Scientist: The target is urease subunit gamma from Haemophilus influenzae: MHLTSREQEKLMLFLAGELAAKRKARGVKLNYPETIAYIASHLQEAARDGMSVAEVMQYGATLLTVDDVMEGVAEMVHEVQIEATFPDGTKLVTVHNPIR

The starting nanobody, numbered sequentially along its chain, is: QVQLQESGGGLVQPGGSLRLSCAASGFTFSSYNMYWVRQAPEKGLEWVSVILYKRGRIYYADSVKGRFTVSRDNAKNTLYLQMNSLKPEDAAQYYCAKFSNGYSEDAELVRGQGTQVTVSS

In silico complex, binder last:
Amino acid sequence: MHLTSREQEKLMLFLAGELAAKRKARGVKLNYPETIAYIASHLQEAARDGMSVAEVMQYGATLLTVDDVMEGVAEMVHEVQIEATFPDGTKLVTVHNPIR
Amino acid sequence: QVQLQESGGGLVQPGGSLRLSCAASGFTFSSYNMYWVRQAPEKGLEWVSVILYKRGRIYYADSVKGRFTVSRDNAKNTLYLQMNSLKPEDAAQYYCAKFSNGYSEDAELVRGQGTQVTVSS
Repeated sequence: MHLTSREQEKLMLFLAGELAAKRKARGVKLNYPETIAYIASHLQEAARDGMSVAEVMQYGATLLTVDDVMEGVAEMVHEVQIEATFPDGTKLVTVHNPIR
Repeated sequence: QVQLQESGGGLVQPGGSLRLSCAASGFTFSSYNMYWVRQAPEKGLEWVSVILYKRGRIYYADSVKGRFTVSRDNAKNTLYLQMNSLKPEDAAQYYCAKFSNGYSEDAELVRGQGTQVTVSS
């Protein structure tokens, strides 16, 4: 199988995000890496599903609350950034202070 | 000119149902992701759901999953929200919305005048 380095990174992000999602679903509060992976993977899938930059940014701020993460994690996550491809090109999308 | 007109709100008891509609005009409805958002008194605007124009992918806020169903009829330029098992917490002004031009991080949420949903026992 011949995946580019970027394709491998996106697959790893998806897997990390899915692990975080399964942990969240069984009531585990997410640590810092799990929180980053959860948010970033959902942003990637939303962009793939046809959300624009602005829509992905809005969606990213709805994903997790302070109750979903370990104490202190919300303040540590200042931003989450992904690289995604849109009809007008590949862009960086940044969600600031994504945990409400 | 973009026009979004919500209807179908009203007074309902807890556990009841309402169906909201949004008539859209002034843009190519079938090419836009469409949103429901709501605002309770003295609260900020809360995202409720989106239905994407591609393949109809649907996202819901956790607070409404399993109770609310969004749908669209592209032939009628109409967005719907079926609201079941309503709770007092769902009482709000409900707006249908879309983002303005889709490639800028500066794109704005454009919404209609809203329709009021009141839930009281």

Every structure and effect on binding here is a computed prediction, not a measurement.

The first step puts tyrosine in place of both binder Leu52, which rests against target Asp49 and Met51, and binder Glu105, which grazes target Val53, Ala54 and Met57. Does that reduce affinity?

Colleague: Yes, predicted affinity falls sharply, and no reliable bound arrangement emerges. Either ring might crowd the interface. The starting design remains the current lead.

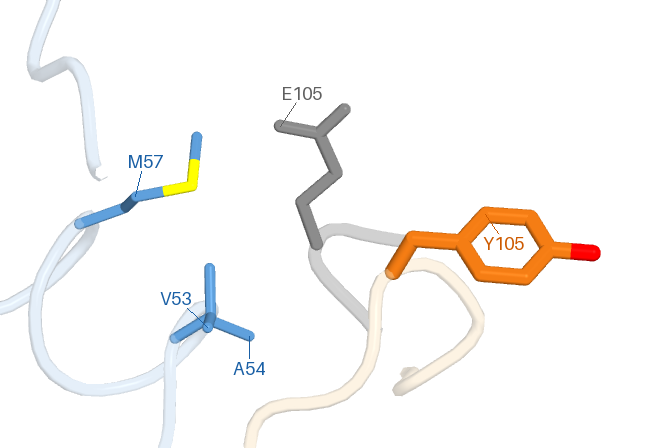
Tyrosine (orange) in place of binder Glu105 (gray), overlaid on the earlier pose, with target Val53, Ala54 and Met57 in blue. Here and below, any dashes link polar atoms that lie close in one sampled model; some don't hold up in repeat predictions, and the text doesn't count them.

Scientist: Phenylalanine goes in place of binder Tyr35, which hydrogen-bonds to target Glu55, and proline in place of Leu52. What happens to the interaction?

Colleague: It is predicted to loosen greatly, leaving the binder's placement uncertain. Phenylalanine lacks the hydroxyl that bonds to Glu55, and proline may distort the CDR2 backbone.

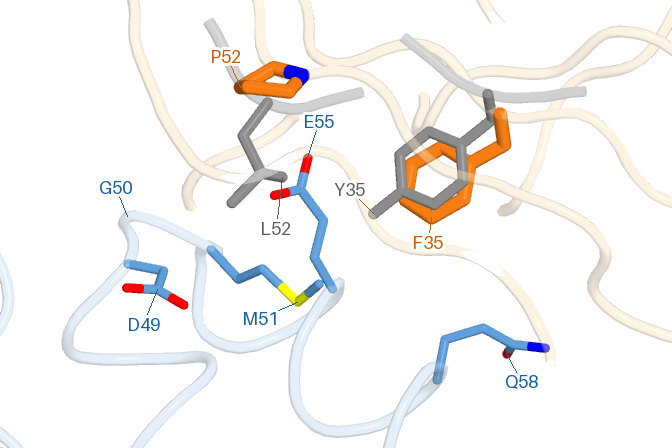
Phenylalanine and proline in place of binder Tyr35 and Leu52, with target Asp49, Met51 and Glu55.

Scientist: How would you rate glutamate in place of binder Gly102, whose backbone hydrogen-bonds to target Ser52, together with tyrosine in place of Glu105?

Colleague: Strongly negative for predicted affinity, with no convincing complex. Target Glu55 may repel the new carboxylate, though the tyrosine could also be responsible.

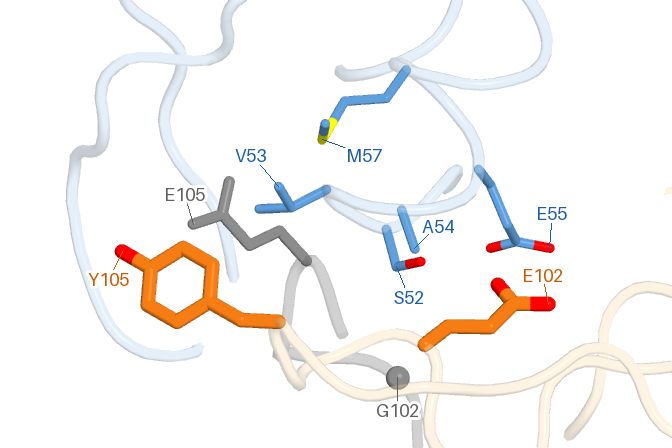
Glutamate and tyrosine in place of binder Gly102 and Glu105, overlaid on the earlier pose, with target Ser52, Glu55 and Met57.

Scientist: Take serine in place of that same Gly102, and glycine in place of binder Ala107, which brushes target Ala54. Is binding preserved, improved or reduced?

Colleague: Reduced, in the prediction. Serine keeps the backbone bond to Ser52, while Gly107 has no lasting contact. Binder Trp47 gains contact with target Tyr59, and binder Asp62 forms a salt bridge with target Lys24, so the contacts don't readily explain the decline.

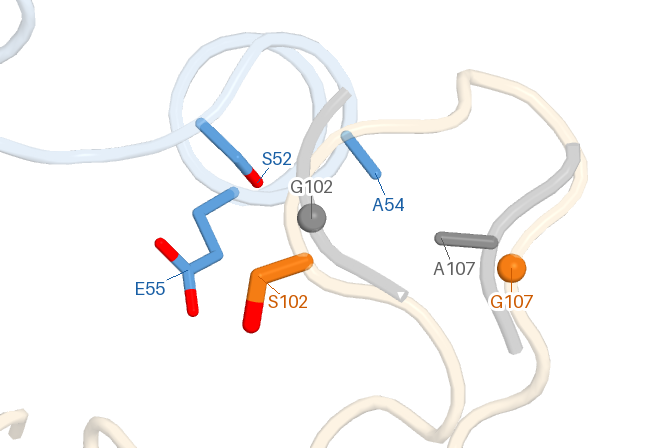
Serine and glycine in place of binder Gly102 and Ala107, with target Ser52, Ala54 and Glu55.

Scientist: Binder Arg57 forms a salt bridge with target Asp49. What is the expected effect of serine in its place, plus proline in place of Glu105?

Colleague: They are expected to enhance binding, and this becomes the current lead. Ser57 only skims Asp49, but Pro105 settles against target Val53 and Met57. A compact nonpolar ring plausibly suits that hydrophobic patch, although neither substitution is tested alone.

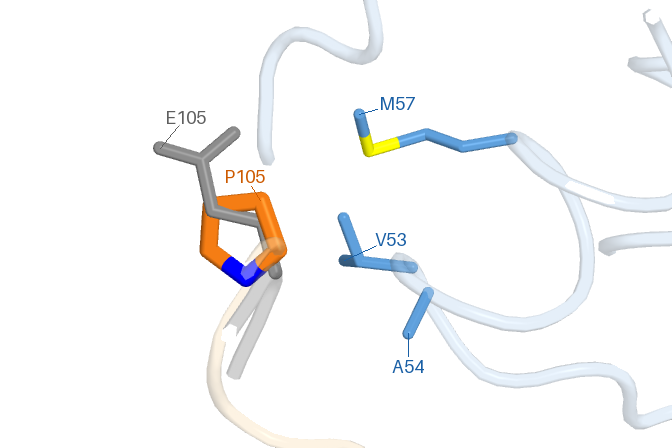
Proline in place of binder Glu105, with target Val53, Ala54 and Met57.

Scientist: Now isoleucine goes in place of binder Lys54 and tyrosine in place of Ser104. The old residues lightly touch target Pro87 and Ala54, respectively. Does affinity drop?

Colleague: Yes, modelled affinity drops steeply, with no dependable placement. Losing such light contacts hardly explains it; perhaps the tyrosine lacks room.

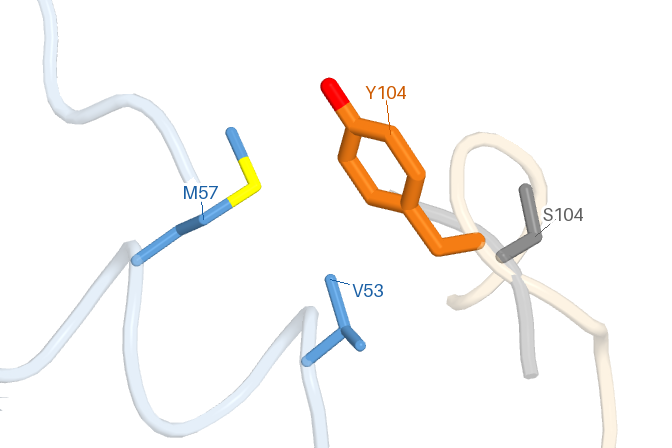
Tyrosine in place of binder Ser104, with target Val53 and Met57.

Scientist: Binder Tyr103 lies against target Asp88. What does arginine there do to the interaction, alongside tryptophan in place of Pro105 on the hydrophobic patch?

Colleague: The computed interaction loosens markedly, and the binder finds no clear seat. Arginine might seem suited to an aspartate, but tryptophan's bulk or the loss of proline's rigidity could outweigh any attraction.

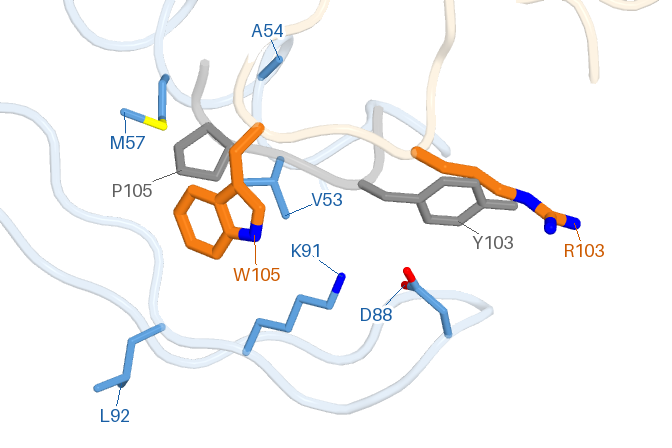
Arginine and tryptophan in place of binder Tyr103 and Pro105, with target Val53, Met57, Asp88 and Lys91.

Scientist: Rate glycine in place of that Tyr103, with lysine in place of binder Ile58, which has no consistent target contact.

Colleague: Positive for predicted affinity, and both join the current lead. Lys58 makes no stable contact either, and Gly103 just grazes target Lys91. The contacts leave the gain unexplained, though glycine may let CDR3 settle more comfortably.

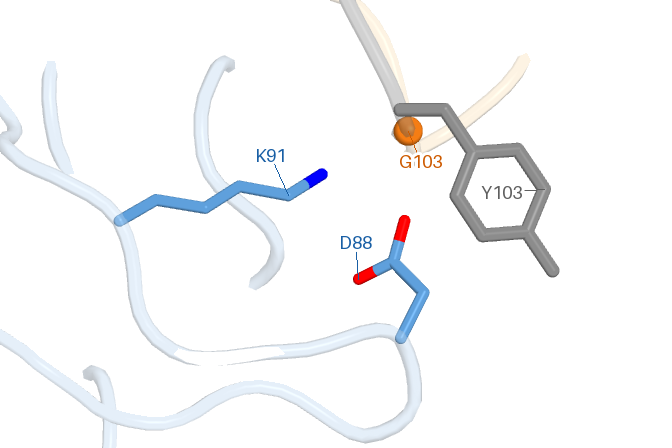
Glycine in place of binder Tyr103, with target Asp88 and Lys91.

Scientist: How does binding fare with methionine in place of binder Leu52, beside target Asp49 and Met51, and tryptophan in place of Pro105?

Colleague: It is predicted to be greatly reduced, with no trustworthy arrangement. Every variant so far with an aromatic residue at 105 fares badly, suggesting limited space, but each carries a second substitution.

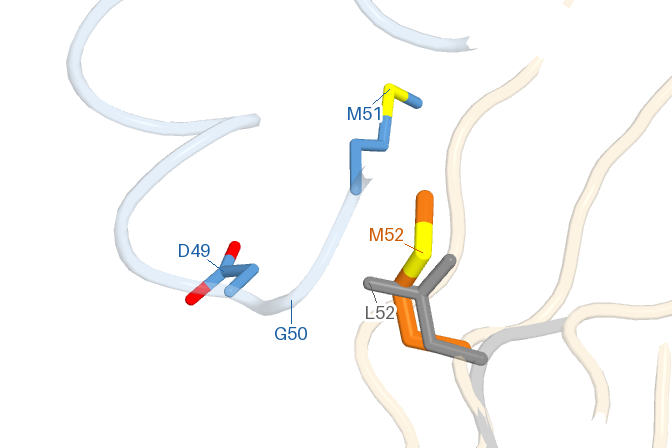
Methionine in place of binder Leu52, with target Asp49, Gly50 and Met51.

Scientist: Binder Asn33 hydrogen-bonds to target Glu55 and the backbone of target Gly50. What should I expect from aspartate there, with leucine in place of Gly102?

Colleague: Binding is expected to diminish severely, and the complex is poorly defined. Aspartate would replace a hydrogen-bond donor with a negative charge beside Glu55, while leucine may crowd Ser52.

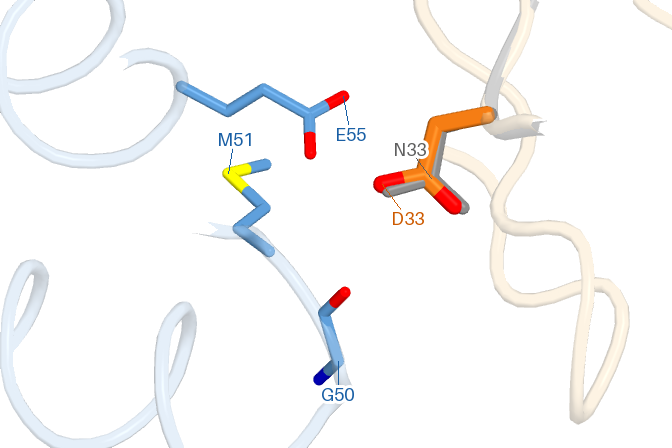
Aspartate in place of binder Asn33, overlaid on the earlier pose, with target Gly50, Met51 and Glu55.

Scientist: Binder Phe99 covers target Ala54, Glu55 and Gln58, and binder Leu109 brushes Gln58. Does glycine in place of Phe99, with isoleucine in place of Leu109, lower affinity?

Colleague: Yes, predicted affinity is far lower. Gly99 scarcely reaches Glu55, and Ile109 still only brushes Gln58. Binder Tyr59 gains contact with target Ala46, but binder Gly102 loses its bond to Ser52. Removing the ring probably leaves a gap against the target helix.

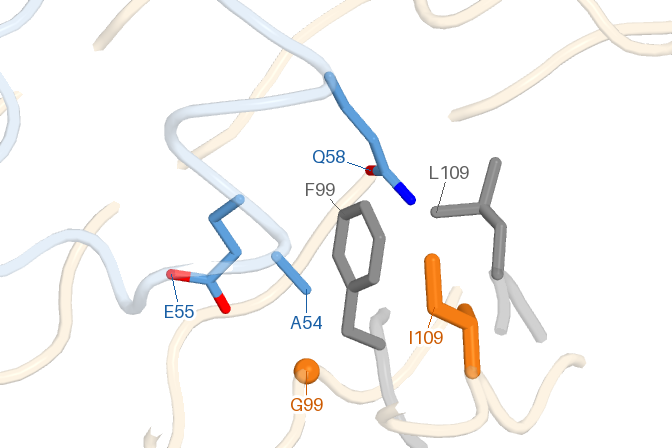
Glycine and isoleucine in place of binder Phe99 and Leu109, with target Ala54, Glu55 and Gln58.

Scientist: What do leucine in place of binder Phe99 on that helix, and asparagine in place of Gly102 by target Ser52, do to the interaction?

Colleague: They loosen it greatly in the prediction, leaving no credible fit. Leucine is hydrophobic but may not replace a flat ring, and asparagine may need more room than glycine.

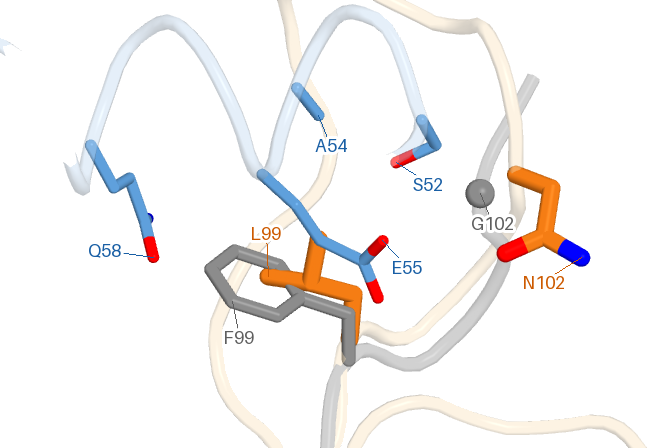
Leucine and asparagine in place of binder Phe99 and Gly102, with target Ser52, Ala54, Glu55 and Gln58.

Scientist: Rate lysine in place of binder Tyr53, which has no regular target partner, plus arginine in place of Lys54, near target Pro87.

Colleague: Negative for computed affinity. Lys53 finds no steady partner, and Arg54 only skims target Arg48, Asp49 and Gly50. These faint contacts offer no clear cause.

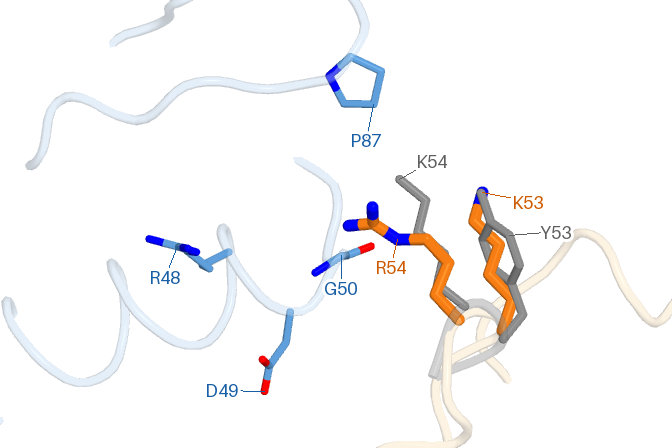
Lysine and arginine in place of binder Tyr53 and Lys54, with target Arg48, Asp49, Gly50 and Pro87.

Scientist: Binder Tyr35 and Phe99 both contact target Glu55. With leucine in place of each, is binding preserved, improved or reduced?

Colleague: Predicted binding is much reduced, with no settled orientation. Losing two rings and a hydroxyl probably strips away much of what holds Glu55.

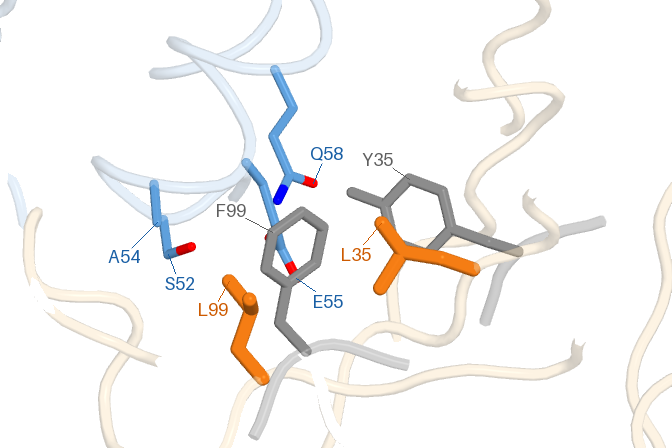
Leucine in place of binder Tyr35 and Phe99, with target Ser52, Ala54, Glu55 and Gln58.

Scientist: What is expected from glycine in place of binder Ser57, which grazes target Asp49, and threonine in place of Phe99?

Colleague: Much weaker binding is expected, and the new contacts can't be assigned. Threonine is likely too small to cover the helix as phenylalanine does, though the glycine may contribute.

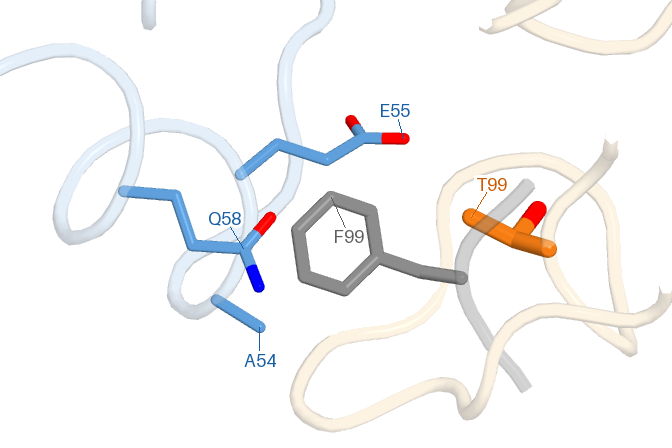
Threonine in place of binder Phe99, with target Ala54, Glu55 and Gln58.

Scientist: This step puts histidine in place of binder Phe99 and glutamate in place of Ala107, both neighbours of target Ala54. Does affinity decrease?

Colleague: Yes, modelled affinity decreases sharply, without a reliable complex. Histidine's ring may be too small or polar, and glutamate adds negative charge near an already acidic surface.

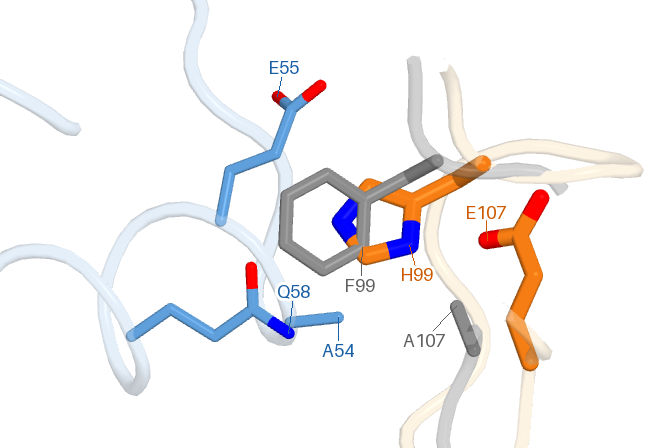
Histidine and glutamate in place of binder Phe99 and Ala107, with target Ala54, Glu55 and Gln58.

Scientist: Binder Tyr59 hydrogen-bonds to target Asp49 and also leans on target Met51 and Tyr59. What does valine there do, with phenylalanine in place of binder Gly102?

Colleague: The predicted interaction becomes far looser and its geometry uncertain. Valine has neither tyrosine's reach nor its hydroxyl, and a ring at 102 may clash.

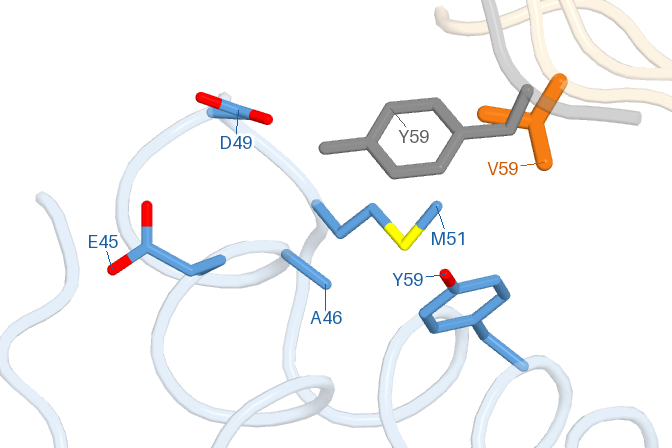
Valine in place of binder Tyr59, with target Asp49, Met51 and Tyr59.

Scientist: Rate isoleucine in place of binder Ser57 and methionine in place of Leu109, where the old residues just reach target Asp49 and Gln58, respectively.

Colleague: Positive for predicted affinity, making this the current lead. Ile57 presses against Asp49, Met109 still only grazes Gln58, and binder Leu52 loses its packing against target Met51. Fuller coverage of Asp49 may explain the gain, but methionine's share can't be separated.

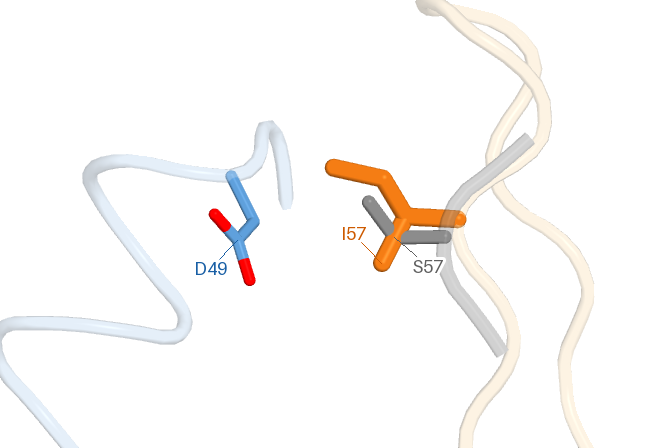
Isoleucine in place of binder Ser57, with target Asp49.

Scientist: Phenylalanine goes in place of binder Asn33, partner to target Gly50 and Glu55, and leucine in place of binder Tyr59, partner to target Asp49. How does binding fare?

Colleague: It is heavily reduced in the prediction, with no convincing placement. Neither new side chain can hydrogen-bond, which probably costs the binder two polar anchors.

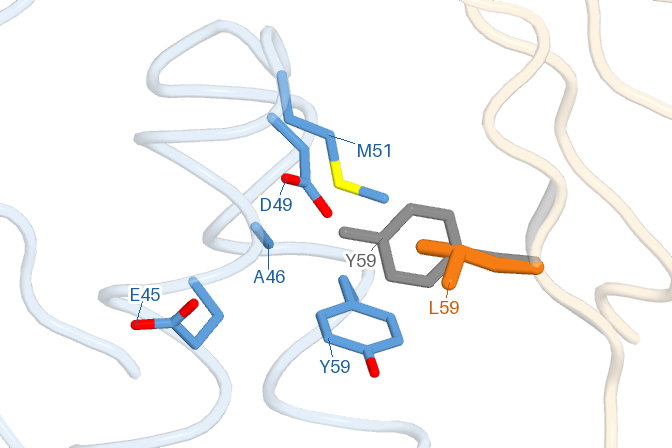
Leucine in place of binder Tyr59, overlaid on the earlier pose, with target Asp49, Met51 and Tyr59.

Scientist: Which design is best overall?

Colleague: The current lead, carrying Ile57, Lys58, Gly103, Pro105 and Met109. It is predicted to bind far better than the start, with moderate confidence in its interface. Its sequence is: QVQLQESGGGLVQPGGSLRLSCAASGFTFSSYNMYWVRQAPEKGLEWVSVILYKRGIKYYADSVKGRFTVSRDNAKNTLYLQMNSLKPEDAAQYYCAKFSNGGSPDAEMVRGQGTQVTVSS

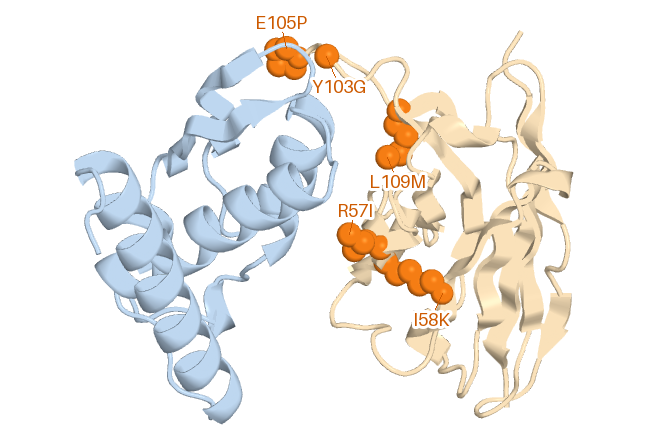
The whole final complex, with the target pale blue, the binder pale orange and side chains that differ from the start as orange spheres.

Scientist: So what does this target want from a binder?

Colleague: The predictions favor neutral hydrogen-bond donors facing its acidic residues: binder Asn33 and Tyr35 at target Glu55, and binder Tyr59 at target Asp49. They also favor a phenyl ring at binder position 99, across target Ala54, Glu55 and Gln58.

Around that core, they favor aliphatic Leu52 and Ile57 against target Asp49, and compact Pro105 against target Met57. Glycine suits binder positions 102 and 103, whose backbones bond to target Ser52 and Lys91 in the final complex. From the framework, Trp47 rests on target Tyr59 and Thr62, and Asp62 pairs with target Lys24.

Because substitutions come in pairs, each preference is an inference. With that caution, the predictions argue against replacing Phe99 or Leu52, removing those donors, adding a side chain at 102 or putting a large aromatic at 105.